Target, the RNA polymerase sigma-70 region 4 domain-containing protein from Bacillaceae: MEGISKFEKDYPLETPEGVYALFVDYDHVKSSAYDKTDFDAVDLLIDFDKACSKVCKTERQGTAIYLVFTKHLTQREAAERMGISQQAIHQLIWNVINKVSQYYRSSMHSVNGGFKA

Starting design, an 82-residue minibinder: DEELEEEEGEARLTRLSNRLRLKALRAARKSGASPEIIEELKEQVRRFIAKIEKLDVGPDELQKIVDEKFRRVAAAIRRRAQ

Co-folded model of the target and the binder:
């Protein structure tokens, strides 16, 4: 029986839904990490940022994620800012989300459960 | 076009800033830094981020500047926590 991170119940990152939830809650978790010195949140977000950086291969993907989840724009507003369709924004975002969840699913085959300091 | 490039720049700076803040905290924990040292670190990093937001440099140069700051911060934390 492996230990359960306190974030695994809220953010099952091996699923697209869990990845989406962490993107939505990113600033809240970051505030906990930084303002309250929550080192479990620090470790979670460093690993999550690494996963995102491996998946986001283009500036367009990174910008779409930033506008929707950090700037809190609707997908329509982000589409207007980027000069592309709302459907294209949706595809950019969900492609990232799905690939990040695949990254975590692949990591679940590891004996160490994701800690390789 | 220029407006999109600005948004891309903001996104990149935010990612670098978040990464620096988080990695500095992790370095502080690894070194056993006291709460007082951690609060000094948070303020030092905040001031540094404010400075780089005003820099007019390319992405590669910005990355080098941030990486060098992290190396100096991590080394300083190790010395103060010993």
């Amino acid at each position: 029986m492996e230990g359960i991170s306190k974030f695994e119940k809220d953010y099952p990152l091996e699923t697209p839904e869990g990845v989406y939830a962490l993107f939505v809650d990113y600033d809240h978790v970051k505030s906990s990490a930084y303002d309250k010195t929550d080192f479990d949140a620090v470790d979670l977000l460093i690993d999550f940022d690494k996963a995102c950086s491996k998946v986001c291969k283009t500036e367009r993907q990174g910008t779409a994620i930033y506008l929707v989840f950090t700037k809190h724009l609707t997908q329509r507003e982000a589409a207007e800012r980027m000069g592309i369709s709302q459907q294209a924004i949706h595809q950019l975002i969900w492609n990232v989300i799905n690939k990040v969840s695949q990254y975590y699913r692949s990591s679940m085959h590891s004996v160490n459960g994701g800690f390789k300091a | 076009d220029e407006e999109l490039e600005e948004e891309e720049g903001e996104a990149r700076l935010t990612r670098l800033s978040n990464r620096l803040r988080l990695k500095a905290l992790r370095a502080a924990r690894k070194s056993g830094a006291s709460p007082e040292i951690i609060e000094e670190l948070k303020e030092q990093v905040r001031r540094f981020i404010a400075k780089i937001e005003k820099l007019d440099v390319g992405p590669d140069e910005l990355q080098k500047i941030v990486d060098e700051k992290f190396r100096r911060v991590a080394a300083a934390i190790r010395r103060r926590a010993q």

The site is a largely helical surface of the target. The binder's first helix runs from target Arg81 and Met82, past Glu59 and Tyr66, to a hydrophobic patch of Val42, Leu45 and Ile46. Its second helix meets target Tyr34 and Thr37. All structures and effects on binding described here come from a prediction model, and none from a laboratory measurement. Mutations always refer to the binder.

The first design carries N18D and P59A, and predicted affinity rises. Binder Asn18 donates or accepts hydrogen bonds, and forms one with target Lys30; the charged Asp18 turns this into a salt bridge. Binder Arg19 also pairs with target Asp49. Position 59, in the third helix, lies off the interface, though alanine may suit a helix better than proline. This becomes the current lead.

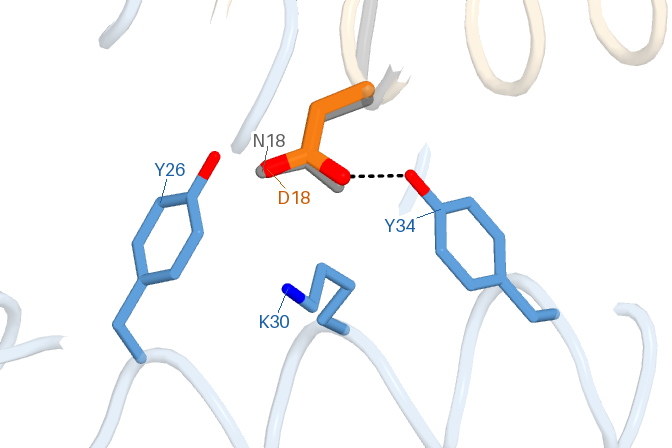
N18D beside target Tyr26, Lys30 and Tyr34, with the old side chain gray, the new one orange and target residues blue. In every panel, a dashed line is a polar contact in that particular model; the text goes by what most predictions agree on, which may be fewer bonds.

With E3N and R26P, predicted binding is far weaker. The model cannot place this binder reliably. In the current lead, Glu3 only grazes target Arg81, while Arg26 rests against target Ile46. Proline lacks the backbone NH that a helix needs, making it the likelier cause.

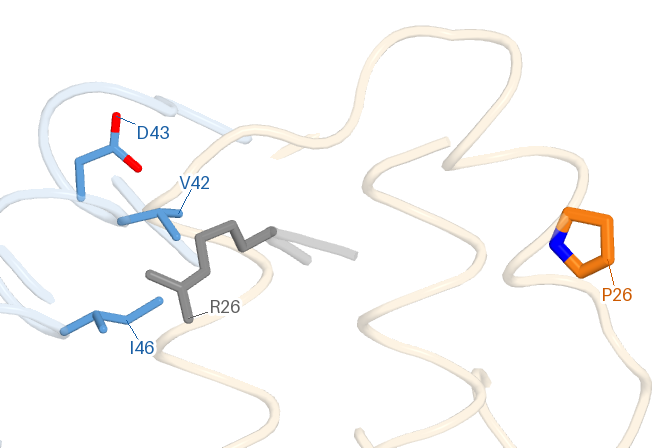
R26P laid onto the earlier complex, near target Val42, Asp43 and Ile46.

D18N, R21P and L22I together are predicted to be very harmful. Asn18 returns to a hydrogen bond with target Lys30, Ile22 loses the leucine's contact with target Val42, and binder Arg19 releases target Asp49. Pro21 still touches target Tyr34, but probably strains the middle of the helix.

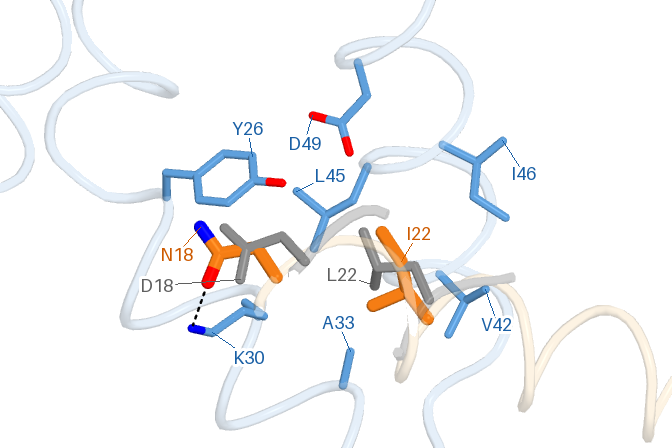
L22I and D18N among target Tyr26, Lys30, Val42, Leu45 and Ile46.

Next come E7L, R46E and A81T, and predicted binding is stronger. Leu7 gives up a salt bridge with target Arg81 but lies against that residue and Leu67. On the second helix, where Arg46 had no lasting partner, Glu46 touches and hydrogen-bonds to target Tyr34, whose hydroxyl suits a carboxylate. Thr81 stays off the interface. The individual contributions are unresolved, and all three mutations enter the current lead.

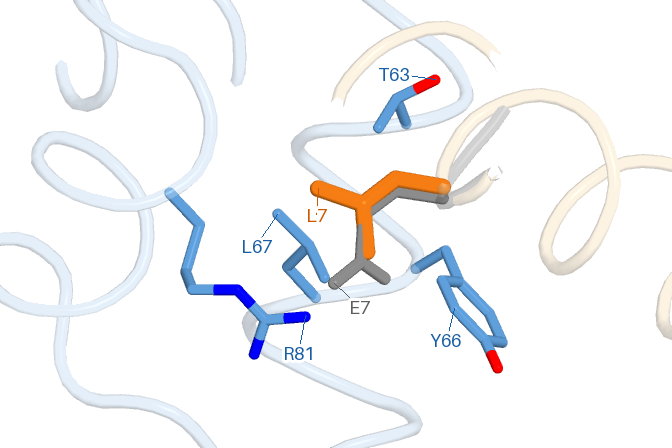
E7L near target Thr63, Tyr66, Leu67 and Arg81.

Predicted affinity falls sharply with E8H, T14L and R19Y. Tyr19 cannot reproduce the arginine's salt bridge to target Asp49 and loses its hydrogen bond to Ser53, while His8 leaves target Glu59. The binder shifts: Leu14 moves from target Tyr66 to Tyr26 and Asp49, and the start of the helix loses contacts with target Leu67, Arg81 and Met82.

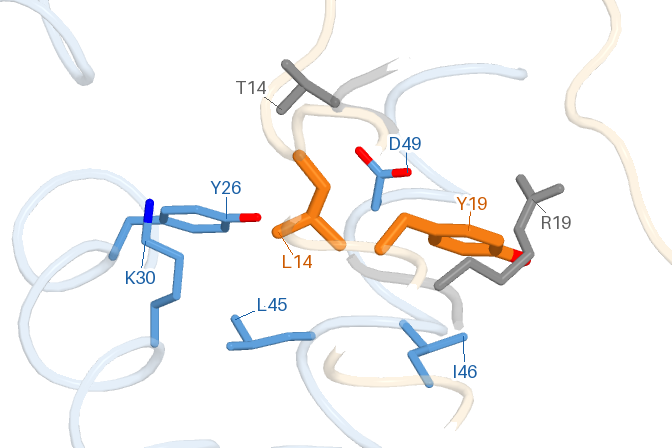
T14L and R19Y near target Tyr26, Ile46 and Asp49, with the old binder laid onto the new arrangement.

The pair E3K and K42I is predicted to be harmful. Lys3 puts a positive charge where glutamate paired with target Arg81. Binder Lys42 hydrogen-bonds to target Tyr34 and Thr37, whereas the shorter, nonpolar Ile42 holds neither. Binder Glu46 also loses Tyr34, suggesting that the second helix's contacts depend on each other.

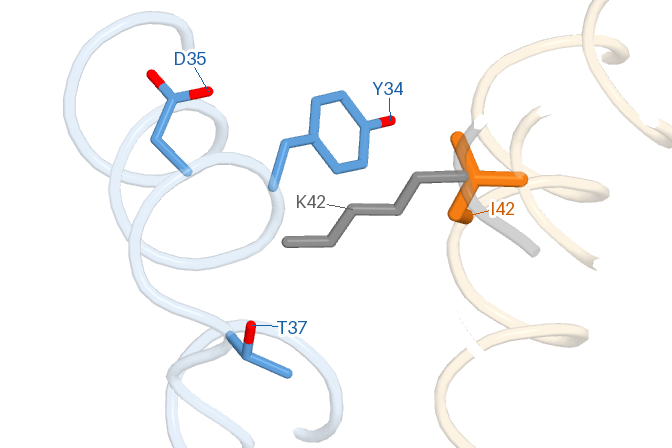
K42I beside target Tyr34, Asp35 and Thr37.

E3D, L7I and V45I leave predicted affinity about the same, and the current lead stays. Asp3 drops the salt bridge with target Arg81, which therefore looks dispensable. Ile7 keeps the leucine's contacts with target Leu67 and Arg81, and position 45 only brushes target Tyr34 with either side chain.

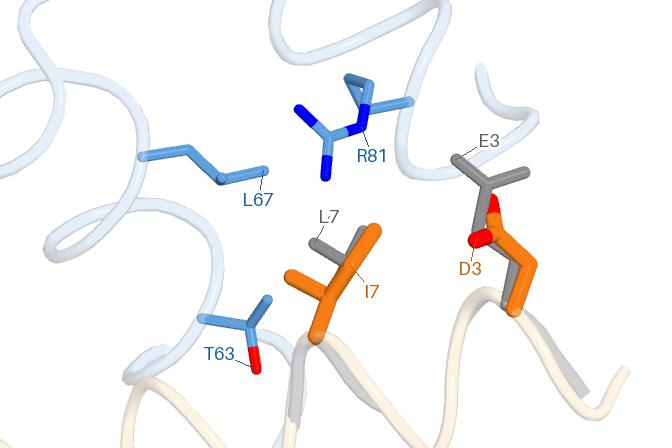
L7I and E3D near target Thr63, Leu67 and Arg81.

For E8L, R12Q and L22K, predicted binding is much weaker, and no reliable complex emerges. In the current lead, Glu8 and Arg12 both meet target Glu59, and Leu22 sits on target Val42, Leu45 and Ile46. Glutamine cannot keep Arg12's salt bridge, and lysine would bring a charge into the hydrophobic patch. Either could plausibly upset docking.

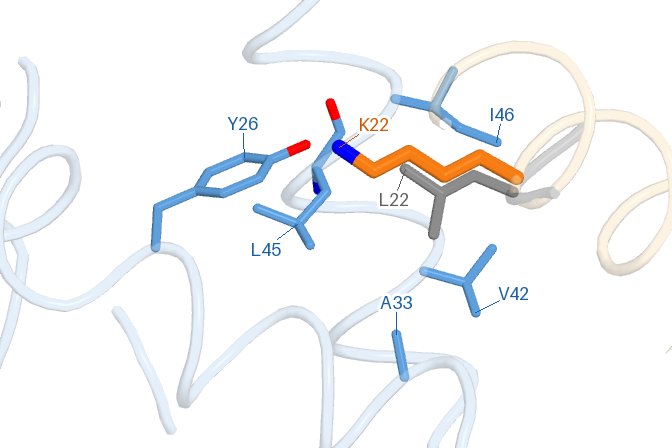
L22K laid onto the earlier complex, near target Val42, Leu45 and Ile46.

The design with T14F, L22F and K30R shows a rise in predicted affinity. Where Thr14 touched only target Tyr66, Phe14 spans Tyr26, Tyr66 and Thr70. Phe22 keeps target Leu45 and Ile46, trading Val42 for Lys30 and Ala33. Both rings probably bury more nonpolar surface. Binder Asp18 gains a hydrogen bond to target Tyr26, and binder Arg15 pairs with target Glu59, while binder position 30 has no stable contact. All three mutations join the current lead.

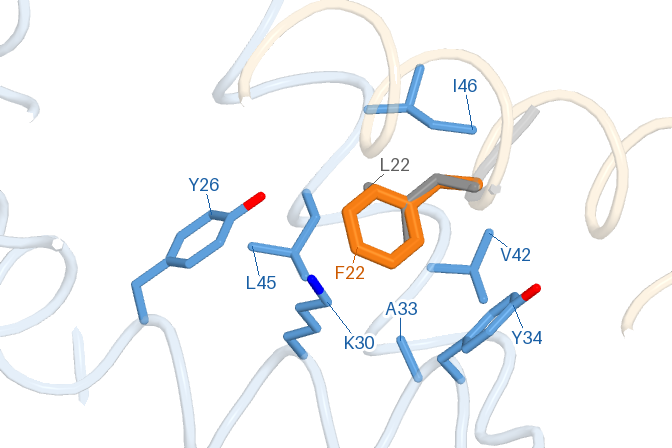
L22F among target Lys30, Ala33, Val42, Leu45 and Ile46.

L7D, A11V and R19K weaken predicted binding greatly. Asp7 loses target Leu67 and Arg81, Val11 loses target Tyr66, and Lys19 scarcely reaches target Asp49. The binder settles in a different position, with its Phe14 off Tyr66. Lysine keeps the charge at position 19, but may lack the reach and forked tip that let arginine hold Asp49 and Ser53 together.

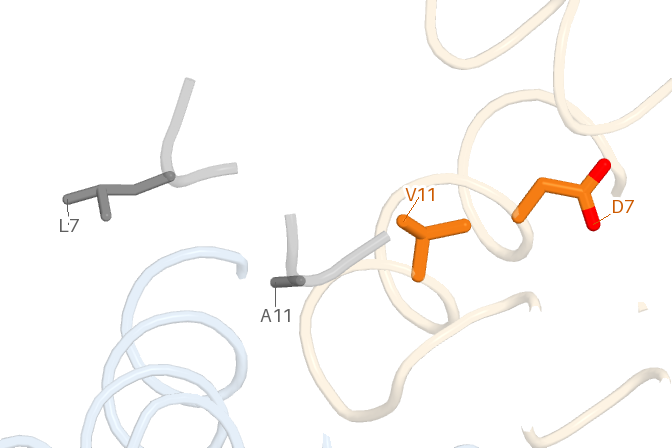
A11V and L7D, with the old binder laid onto the new arrangement and no target residue close enough to draw.

L7E, E8T and V45I are predicted to be harmless, and are not kept. Glu7 retains both of the leucine's neighbors and restores the salt bridge with target Arg81, so this position need not be hydrophobic. Thr8 adds a hydrogen bond to target Thr63, Ile45 remains marginal, and binder Arg15 releases target Glu59.

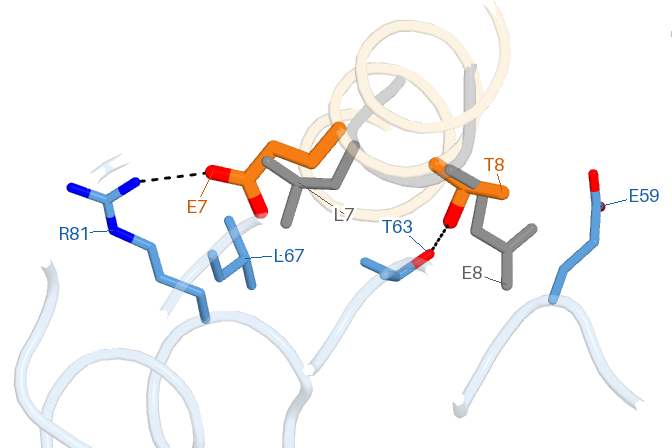
L7E and E8T near target Glu59, Thr63, Leu67 and Arg81.

Predicted affinity holds steady with E8M, F14Y and R29E. Tyr14 covers the same target residues as phenylalanine, and Met8 still touches target Glu59. Glu29 stays against target Phe39 but faces Asp43 with a like charge, suggesting that the salt bridge Arg29 made there contributes little. The current lead is unchanged.

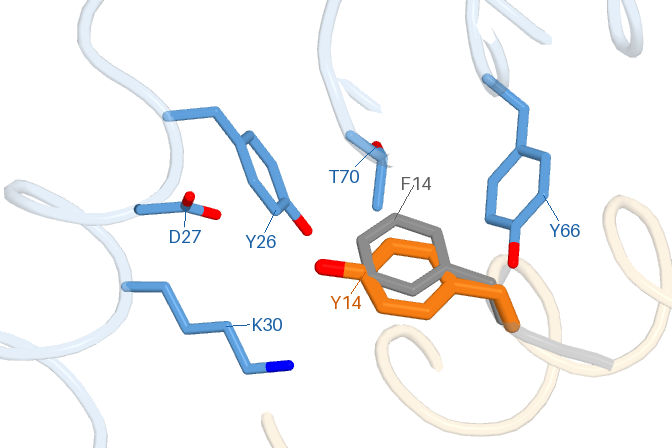
F14Y among target Tyr26, Tyr66 and Thr70.

Three charge reversals, R15E, R19E and E46K, bring a steep fall in predicted affinity. Glu15 loses target Glu59, Glu19 loses target Asp49 and Ser53, and Lys46 loses target Tyr34. Binder Arg12 also parts from Glu59. This acidic stretch of the target probably repels the new glutamates.

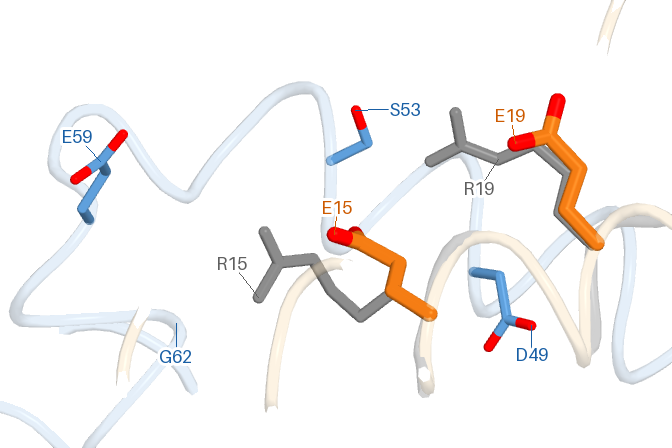
R19E and R15E near target Asp49, Ser53 and Glu59.

F14H with R29K makes little difference to predicted binding, and neither is kept. The smaller His14 ring holds target Tyr66 and Thr70 but not Tyr26. Lys29 retains target Phe39 without the Asp43 salt bridge, which again appears optional.

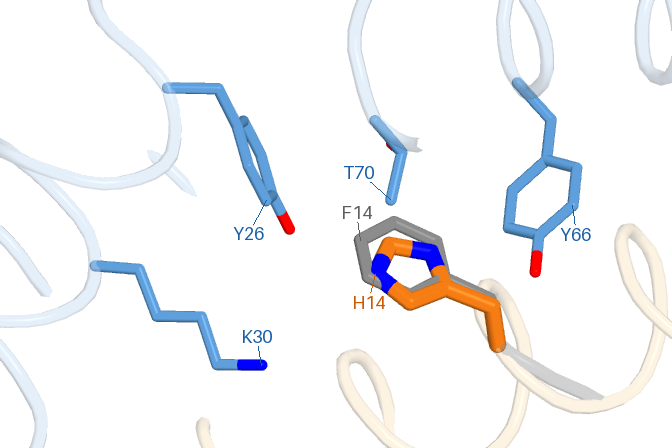
F14H among target Tyr26, Lys30, Tyr66 and Thr70.

Predicted binding is weaker with L7D, A11W and F14I. Asp7 pairs with target Arg81 but loses Leu67, and the bulky Trp11 lies against target Gly62 and Tyr66. Ile14 keeps only Tyr66 of the phenylalanine's partners. Reduced nonpolar coverage at positions 7 and 14 may outweigh the added contacts.

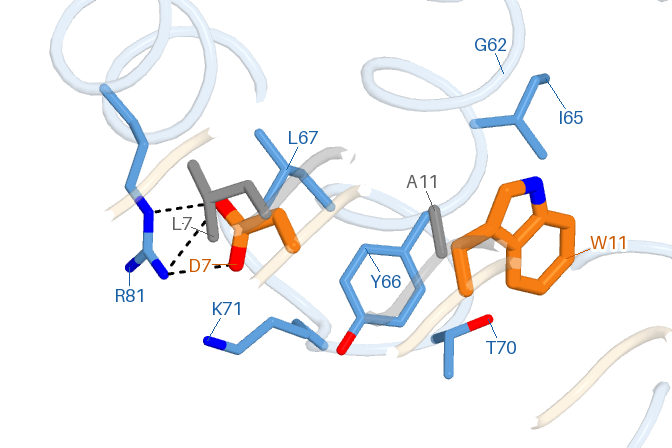
L7D and A11W near target Gly62, Tyr66, Leu67 and Arg81.

The combination R12K, R29L and E46R is predicted to do severe harm. Lys12 fails to keep the salt bridge with target Glu59, and Arg46 lets go of target Tyr34. Leu29 touches target Thr37 and Phe39 but loses Asp43. Since position 29 has tolerated that loss before, suspicion falls on the other two.

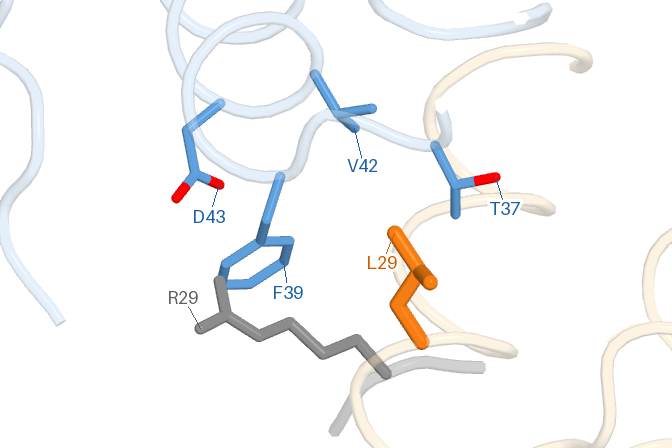
R29L near target Thr37, Phe39, Val42 and Asp43.

With A11V, R21V and E46I, predicted affinity drops a long way. Val11 adds a contact with target Thr63, and Val21 removes a positive charge near target Lys30. Both Val21 and Ile46 still touch target Tyr34, but the glutamate's hydrogen bond is gone. These changes only partly explain so large a drop; three β-branched residues may also destabilize the helices.

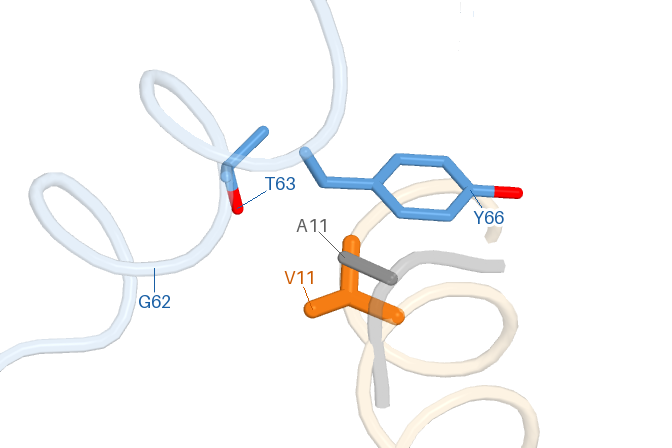
A11V beside target Gly62, Thr63 and Tyr66.

L7Y and E10I are predicted to be neutral, leaving the current lead in place. Tyr7 keeps target Leu67 and Arg81 and adds a hydrogen bond to the latter. Ile10 leans on target Tyr66 as the glutamate did. Both positions seem to accept quite varied chemistry.

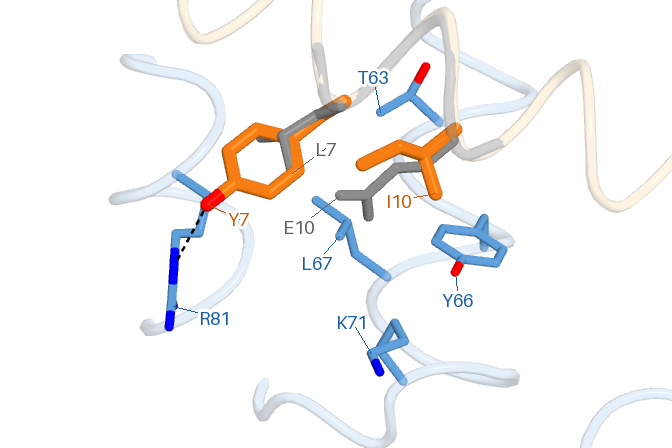
L7Y and E10I near target Tyr66, Leu67, Lys71 and Arg81.

D18E, L25F and R29K lower predicted affinity. Glu18 preserves the bonds to target Tyr26 and Lys30, Phe25 keeps target Tyr34 and Val42, and Lys29 loses target Asp43. Elsewhere, binder Phe14 leaves target Tyr26 and binder Ile38 leaves target Thr37. The larger side chains at 18 and 25 may nudge the binder out of its fit.

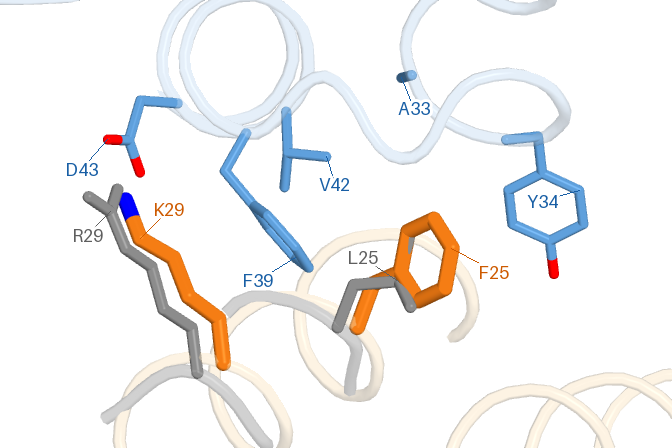
L25F and R29K near target Tyr34, Phe39, Val42 and Asp43.

The best design overall is the one that introduces T14F, L22F and K30R, carrying forward N18D, P59A, E7L, R46E and A81T. Its interface is modelled with confidence, and its predicted binding is far stronger than that of the starting design.

Final sequence: DEELEELEGEARLFRLSDRLRFKALRAARRSGASPEIIEELKEQVERFIAKIEKLDVGADELQKIVDEKFRRVAAAIRRRTQ

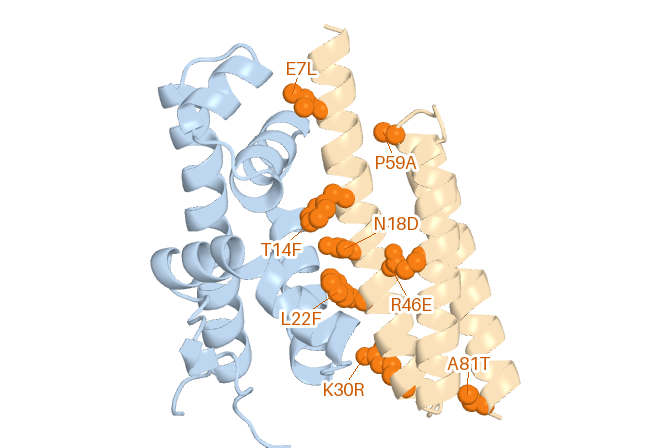
The whole final complex, with the target pale blue, the binder pale orange and side chains that differ from the start as orange spheres.

The predictions favor an unbroken first helix with an aromatic ring at binder position 14, against target Tyr66 and Thr70, and a large hydrophobe such as Phe22 on target Leu45 and Ile46. Around these, they favor binder Asp18 for target Lys30, Arg19 for target Asp49 and Ser53, and Arg12 for target Glu59. On the second helix, binder Lys42 and Glu46 supply hydrogen bonds to target Tyr34. Every design replacing Arg12, Arg19, Lys42 or Glu46 has weaker predicted binding, although these mutations always come with others.

Binder positions 8, 10 and 29 are more forgiving, and position 7 accepts leucine, isoleucine, glutamate or tyrosine, though both designs with aspartate there fare worse. The predictions argue against proline within the first helix, a charge at position 22, enlarging Ala11, and acidic side chains facing target Asp49.